User: The target is a bacterial GIY-YIG domain-containing protein: MTWLPDQTLADFATVARLAGVTLATDDIRIEALPAPHAPPTRLPAGTMAVYVFTHGSDVLKVGKVGSKSQARYTSQHYNPGSAQSTLAASMIADAERIGLGEADQAEIGSWIRTNVDRVNILLPVRLGVPVLTLLEGFLQCRLRPRYEGFKSQRG
The starting design is a 92-residue minibinder: FEFLDEVSRRVSAIEDPRLRRDARMALVNLAALLVFQATPGKGEGLRRAAEIVRRYGAPLSAQVQEDLVELTARNLSRDFGVPQEDFRRAMQ

A model of the two together, with the target as the first chain:
């Protein structure tokens, strides 16, 4: 099912308040990149992020980056060999379920741009890494992504 | 942990059961990571992180507690280089 970022982040604001953090209205920015999309070209200075990949109704992956992780934010997930734990590698491993032929696997970066929706949730670094961690954890629990999600949902 | 006890009470007061579950998981995961980071000594840090998860994860269903352990083990590995099985062993 497609998730609702604004509604989910309103719930997150409640969770953050319990941890002693009050989020201002403009602290968090949402950038929707529905398929077909271009990967983000840059993580803005002073910014960290949580991002969510979806395909149809499947939430595929929830990830986070600190302010200095440009390649992870912009490119690594579109390239299976570029880093540990990429969206591209996970999708190739899941190719039979998705129906990815060998040609699509060879061009997985192009396939992701064409078929996978992305939402970026941008935070200023002044909120601190603990808030980034809390947001990613909350989204993992709420969205239950197919890749690097919980064992219970995979089995 | 007087602060965590208060947070736990406030989470329990959340009326929406889905938000209550997700809030507890996210907050307990964060608390375990922060306690590990603040504790000198990897073994003691893991023991204290495990205590946090057992104590404050207890209101969750058994399956959700396993999900919480999995989440926390993964994050300790990514953030601090701890093999996931080391945390799982501390939970036993």
């Amino acid at each position: 099912m497609t998730w609702l970022p604004d509604q989910t982040l309103a719930d997150f604001a409640t969770v953050a308040r319990l941890a002693g953090v009050t989020l201002a209205t403009d602290d968090i920015r949402i950038e929707a990149l529905p398929a077909p999309h271009a990967p983000p070209t840059r993580l803005p200075a002073g910014t960290m992020a949580v991002y969510v990949f979806t395909h149809g109704s499947d939430v595929l992956k929830v990830g986070k980056v600190g302010s200095k992780s440009q390649a992870r934010y912009t490119s690594q997930h579109y390239n299976p060999g570029s880093a540990q734990s990429t969206l591209a590698a996970s999708m190739i491993a899941d190719a039979e379920r998705i129906g990815l032929g060998e040609a699509d696997q060879a061009e997985i970066g192009s396939w992701i741009r064409t078929n996978v929706d992305r939402v970026n949730i941008l935070l200023p670094v002044r909120l601190g890494v603990p808030v980034l961690t809390l947001l990613e954890g909350f989204l993992q629990c709420r969205l239950r992504p197919r890749y690097e999600g919980f064992k219970s949902q995979r089995g | 942990f007087e602060f965590l006890d208060e947070v736990s009470r406030r989470v329990s007061a959340i009326e929406d059961p889905r938000l209550r579950r997700d809030a507890r998981m996210a907050l307990v995961n964060l608390a375990a990571l922060l306690v590990f980071q603040a504790t000198p000594g990897k073994g003691e840090g893991l023991r204290r992180a495990a205590e946090i998860v057992r104590r404050y994860g207890a209101p969750l269903s058994a399956q959700v507690q396993e999900d919480l352990v999995e989440l926390t083990a993964r994050n300790l590995s990514r953030d601090f280089g701890v093999p996931q099985e080391d945390f799982r062993r501390a939970m036993q």
Where do they meet?

Expert: Binder helix 2 lies along a greasy patch formed by the target's Val15, Leu18, Ala19, Pro130, Leu134 and Phe138. Helix 4 covers the target's Phe150 and reaches a polar rim that includes Lys64, Glu136 and Arg144. All structures and binding effects here are computed estimates, untested by experiment.

User: What does R78V do in helix 4?

Expert: The mutant ranks about level with the starting design, which remains the baseline. Binder Arg78 forms a salt bridge with the target's Glu136 but also sits near the positive Lys64. Valine gives up both, so the attraction and repulsion may roughly cancel.

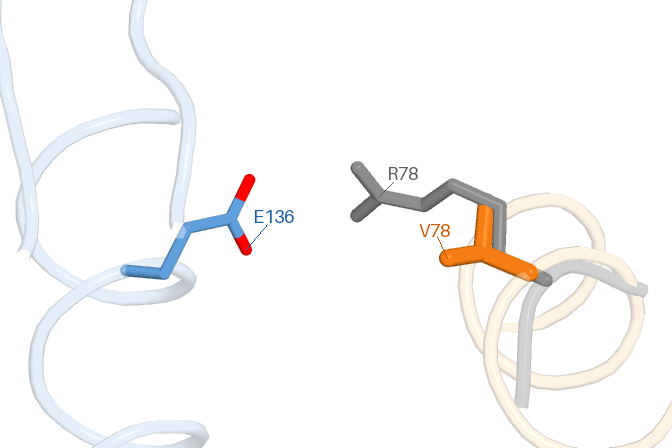
R78V beside Glu136, with the old side chain gray, the new one orange and target residues blue. These views use one predicted model apiece and draw its polar contacts as dashes; the text goes by what most predictions agree on, which may be fewer bonds.

User: What about A23V and L27M in helix 2, with L71F in helix 4?

Expert: Predicted binding is far weaker. In the baseline, Ala23 touches the target's Val15, Leu27 nestles among Val15, Leu18, Ala19 and Leu134, and Leu71 meets Gln140 and Phe150. The mutant cannot be placed reliably, so its contacts are unknown. All three replacements are hydrophobic, which suggests a problem of shape, though none can be singled out.

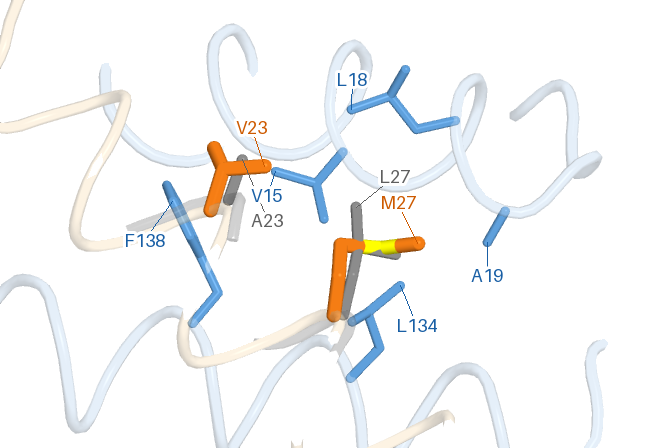
L27M and A23V with the target's Val15, Leu18, Ala19, Leu134 and Phe138.

User: And E51R, in helix 3?

Expert: It ranks higher and becomes the baseline. Neither glutamate nor arginine keeps in touch with the target here, so contacts don't explain the gain. The charge reversal might act through the binder's own fold.

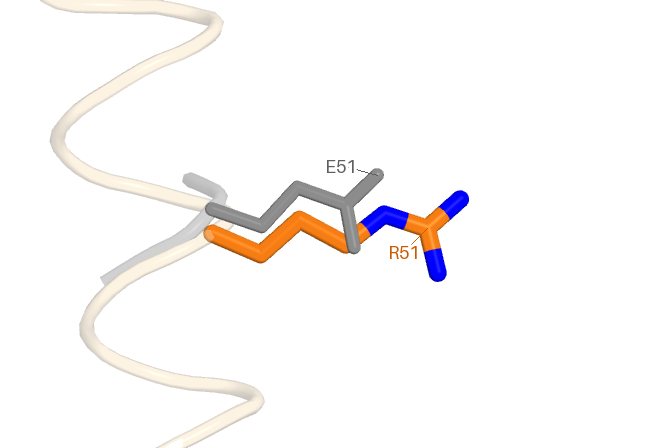
E51R, with no target residue close enough to draw.

User: How does L33P fare in helix 2?

Expert: Predicted binding is essentially unchanged, and the baseline stays. Leu33 only grazes the target's Thr133. Proline loses that touch, and binder Leu34 leaves the target's Pro130. Proline usually strains a helix, so this edge of the interface seems forgiving.

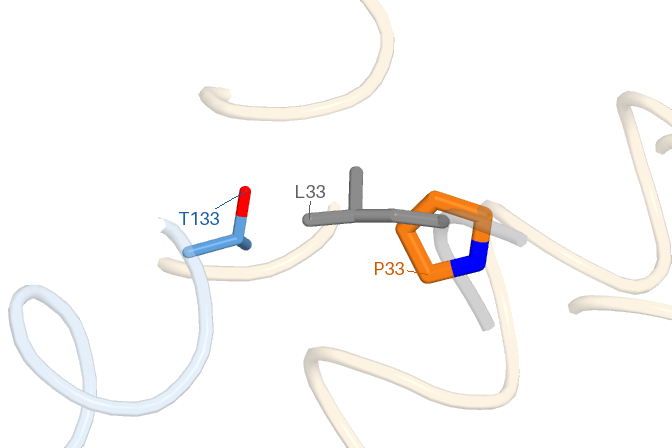
L33P near the target's Thr133.

User: What happens with L19W and A26M in helix 2, plus L71K?

Expert: This mutant ranks far lower. Baseline Leu19 and Ala26 both lean against the target's Phe138, Leu19 also reaches Asp11, and Leu71 lies against Gln140 and Phe150. No dependable binding arrangement emerges for the mutant. Larger side chains could crowd Phe138, and lysine brings a charge into a largely nonpolar spot, but these possibilities can't be separated.

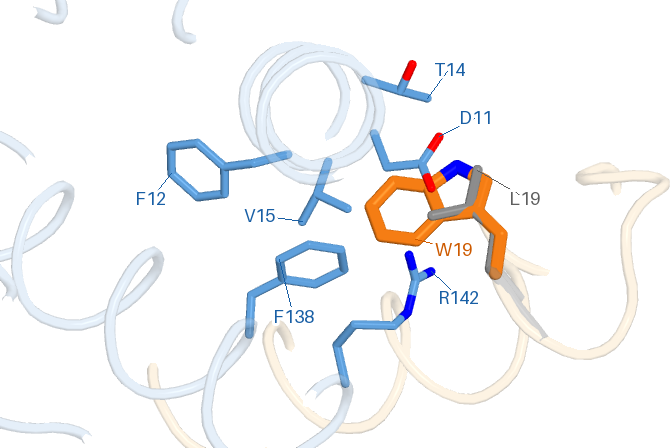
L19W laid onto the earlier design's pose, near the target's Asp11, Thr14, Val15, Phe138 and Arg142.

User: And L71Q with N75F, both in helix 4?

Expert: Predicted binding is stronger, and both changes join the baseline. Gln71 keeps leucine's contact with the target's Phe150 and trades the one with Gln140 for a hydrogen bond to the Gly137 backbone. Asn75 hardly reaches the target's Glu136, whereas Phe75 spreads over Thr133, Glu136 and Gly137. Glycine has no side chain, so it leaves the helix surface open to a polar group or a flat ring. Either change, or both, could supply the gain.

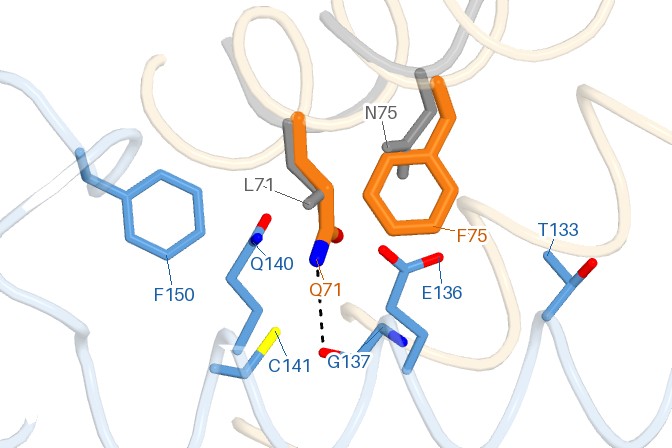
L71Q and N75F with the target's Thr133, Glu136, Gly137, Gln140 and Phe150.

User: What does S77A do in the same helix?

Expert: The ranking hardly moves, so serine stays. Alanine generally favors helices, but neither residue makes a lasting contact with the target here.

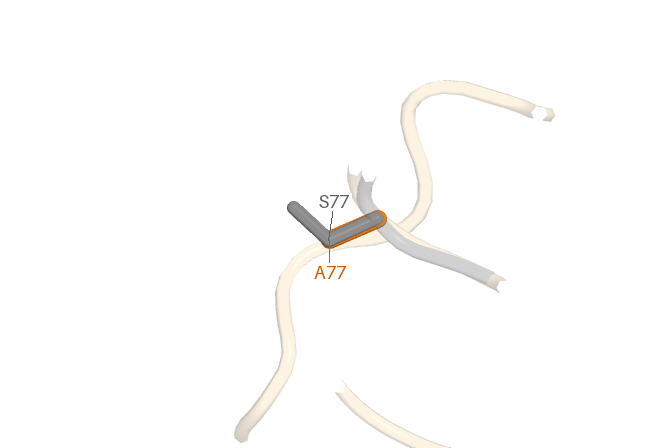
S77A, with no target residue near enough to show.

User: What about D67E, R74M and F75H, all in helix 4?

Expert: The mutant ranks about the same and is not carried forward. Glu67 preserves aspartate's salt bridge with the target's Arg144 but loses Phe150 and the hydrogen bond to Ser152. Met74 simply rests against the target's Glu148, where arginine hydrogen-bonds to Gln140 and the Glu148 and Gly149 backbone. His75 gives up phenylalanine's packing, but it and binder Gln71 now hydrogen-bond to the target's Gln140, which may offset the losses.

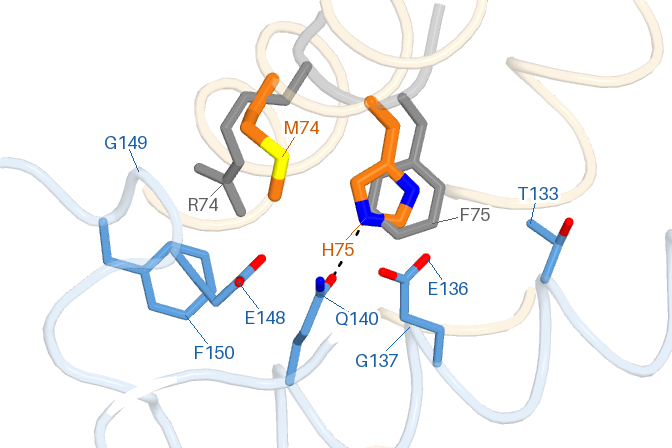
F75H and R74M with the target's Thr133, Glu136, Gly137, Gln140, Glu148 and Gly149.

User: And L30A, in helix 2?

Expert: Predicted binding is weaker. Leu30 spans the target's Pro130, Thr133 and Leu134, while alanine reaches only Leu134. As this is the sole change, it points to a need for bulk here, probably to cover that nonpolar surface.

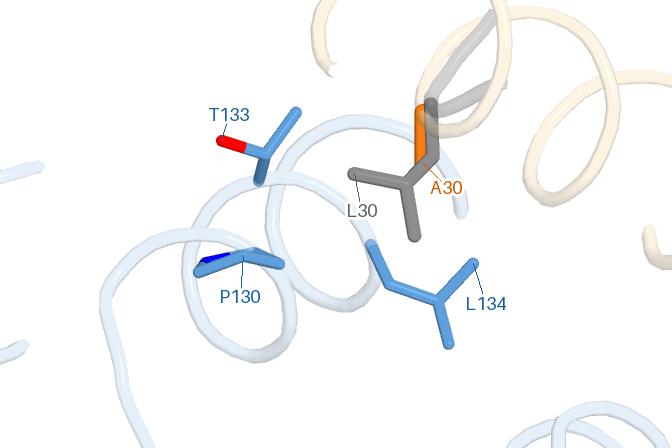
L30A facing the target's Pro130, Thr133 and Leu134.

User: How about F3V in the opening loop, with L33R and Q71F?

Expert: That combination ranks lower. Val3 loses phenylalanine's contact with the target's Ala19, while Arg33 gains a salt bridge with Glu136. Phe71 shifts to the target's Cys141 and Arg144, abandoning Phe150 and the Gly137 hydrogen bond, and binder Phe75 also slips off Gly137. The new salt bridge apparently cannot repay these losses, though no one change can be blamed.

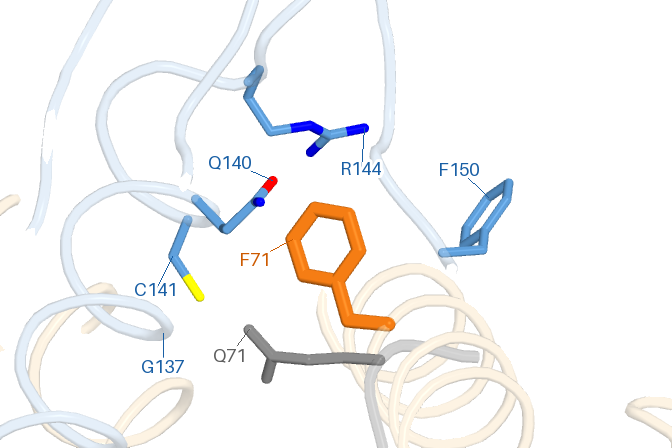
Q71F among the target's Gly137, Gln140, Cys141, Arg144 and Phe150.

User: What do A26G and L27W do in helix 2?

Expert: Predicted binding is much weaker. Ala26's contact with the target's Phe138 disappears, as does Leu27's fit among Val15, Leu18, Ala19 and Leu134. Both replacements merely brush Leu134, and farther away binder Leu34 leaves Pro130 and Glu70 leaves Phe150. Tryptophan may be too large for the hollow, while glycine removes a methyl group and may loosen the helix.

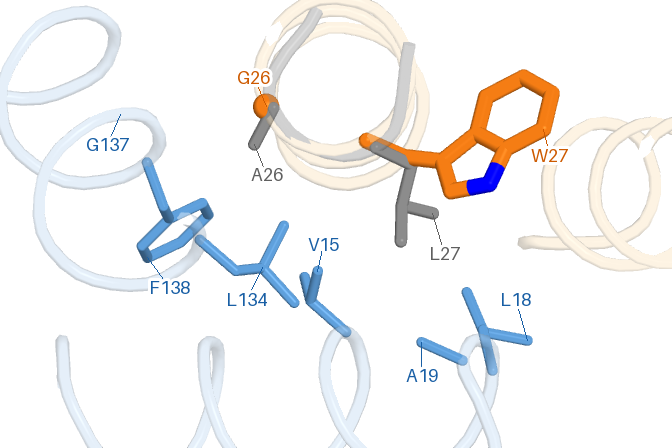
L27W and A26G with the target's Val15, Leu18, Ala19, Leu134 and Phe138.

User: And D67S with Q71N, in helix 4?

Expert: The pair ranks lower. Both new residues still touch the target's Phe150, but Ser67 loses the Arg144 salt bridge and Ser152 hydrogen bond, and Asn71 loses the bond to Gly137. Serine lacks the charge and asparagine is a carbon shorter than glutamine, so either loss could contribute.

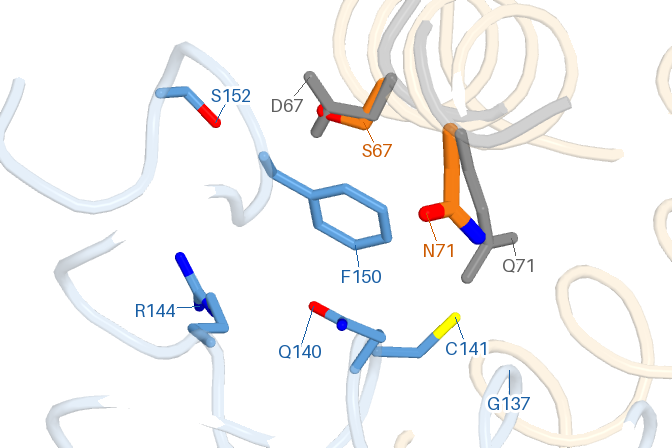
Q71N and D67S with the target's Gly137, Arg144, Phe150 and Ser152.

User: What about L34E in helix 2, with R78M?

Expert: Predicted binding stays about the same, as does the baseline. Glu34 touches the target's Pro130 as leucine does, presumably through its carbon atoms. Met78, like valine earlier, drops both the attraction to the target's Glu136 and the repulsion from Lys64, again suggesting that arginine adds little overall.

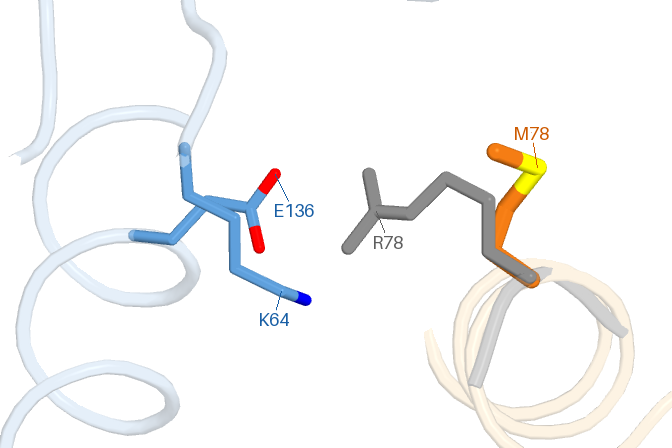
R78M near the target's Lys64 and Glu136.

User: How do R18D and L30Y fare in helix 2?

Expert: They rank level with the baseline and are not kept. Binder Arg18 lies against the target's Arg142 and bonds to its backbone despite their like charges. Aspartate removes the repulsion but scarcely reaches it. Tyr30 keeps the target's Pro130 and Leu134 and exchanges Thr133 for Ala19, consistent with this position needing bulk more than leucine specifically.

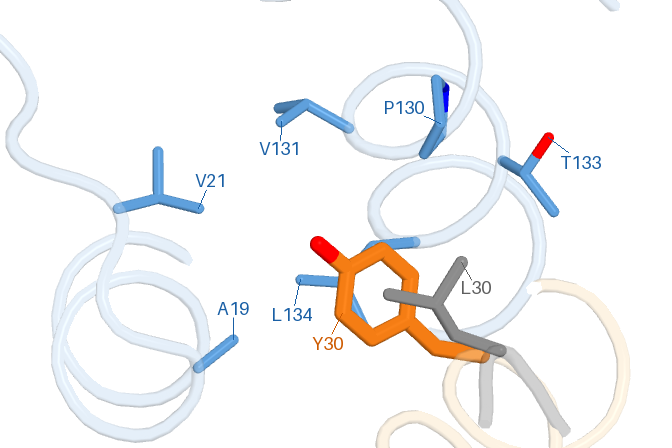
L30Y with the target's Ala19, Pro130, Thr133 and Leu134.

User: And L4N in the opening loop, V7L in helix 1, and L33H?

Expert: Predicted binding is stronger, making this the baseline. Position 4 stays clear of the target. The longer Leu7 settles against the target's Leu18, which valine only skims, and His33 sits more fully against Thr133 than leucine does. Binder Phe1 also gains Ala19 and Leu19 gains Thr14, although Ala23 leaves Val15 and Asp16 nears the like-charged Asp11. Better coverage around the greasy patch is a plausible cause, but the credit belongs to the set.

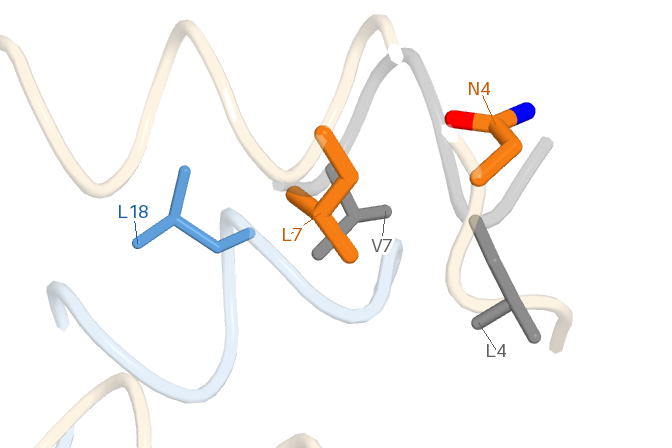
V7L and L4N, with the target's Leu18.

User: What does E70L do in helix 4?

Expert: There is no appreciable shift in rank, so glutamate stays. Leucine retains the target's Phe150 but loses Lys151, including a backbone hydrogen bond, and binder Gln63 and Asp67 let go of Ser152. In return, binder Arg74 settles against Glu148 and Arg88 no longer sits near the like-charged Lys151, perhaps balancing the losses.

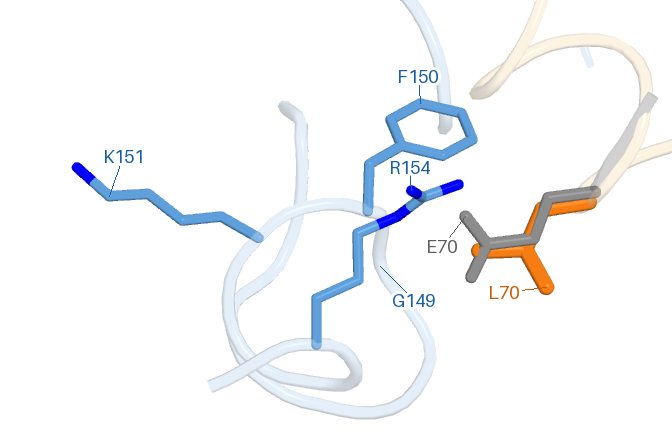
E70L with the target's Gly149, Phe150, Lys151 and Arg154.

User: Which design comes out best?

Expert: The one carrying L4N, V7L, L33H, E51R, L71Q and N75F ranks far higher than the start, with a confidently predicted interface: FEFNDELSRRVSAIEDPRLRRDARMALVNLAAHLVFQATPGKGEGLRRAARIVRRYGAPLSAQVQEDLVEQTARFLSRDFGVPQEDFRRAMQ

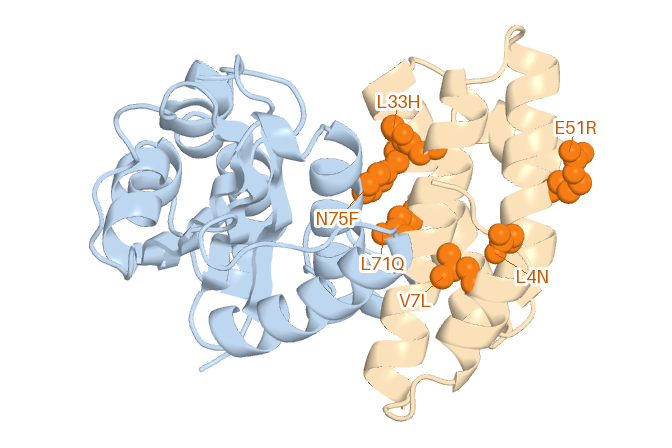
The final complex, with the target pale blue, the binder pale orange and side chains that differ from the start as orange spheres.

User: So what does this target want from a binder?

Expert: The predictions favor a closely fitted hydrophobic face on helix 2: Leu19 and a small Ala26 against the target's Phe138, Leu27 in the hollow between Val15, Leu18, Ala19 and Leu134, and a bulky residue at 30 over Pro130 and Leu134. Leu7 and His33 extend that face in the best design.

On helix 4, they favor an acidic residue at 67 for the target's Arg144, glutamine at 71 reaching Phe150 and the Gly137 backbone, and a ring at 75 against the neighboring target helix. Arg51 is favored for reasons the contacts don't reveal, while binder positions 34, 70, 77 and 78 tolerate the substitutions tried.

Avoid trimming position 30 to alanine. Be wary of reshaping 19, 23, 26 or 27, shortening 67 and 71 together, or putting phenylalanine or lysine at 71, though that evidence comes only from combined changes.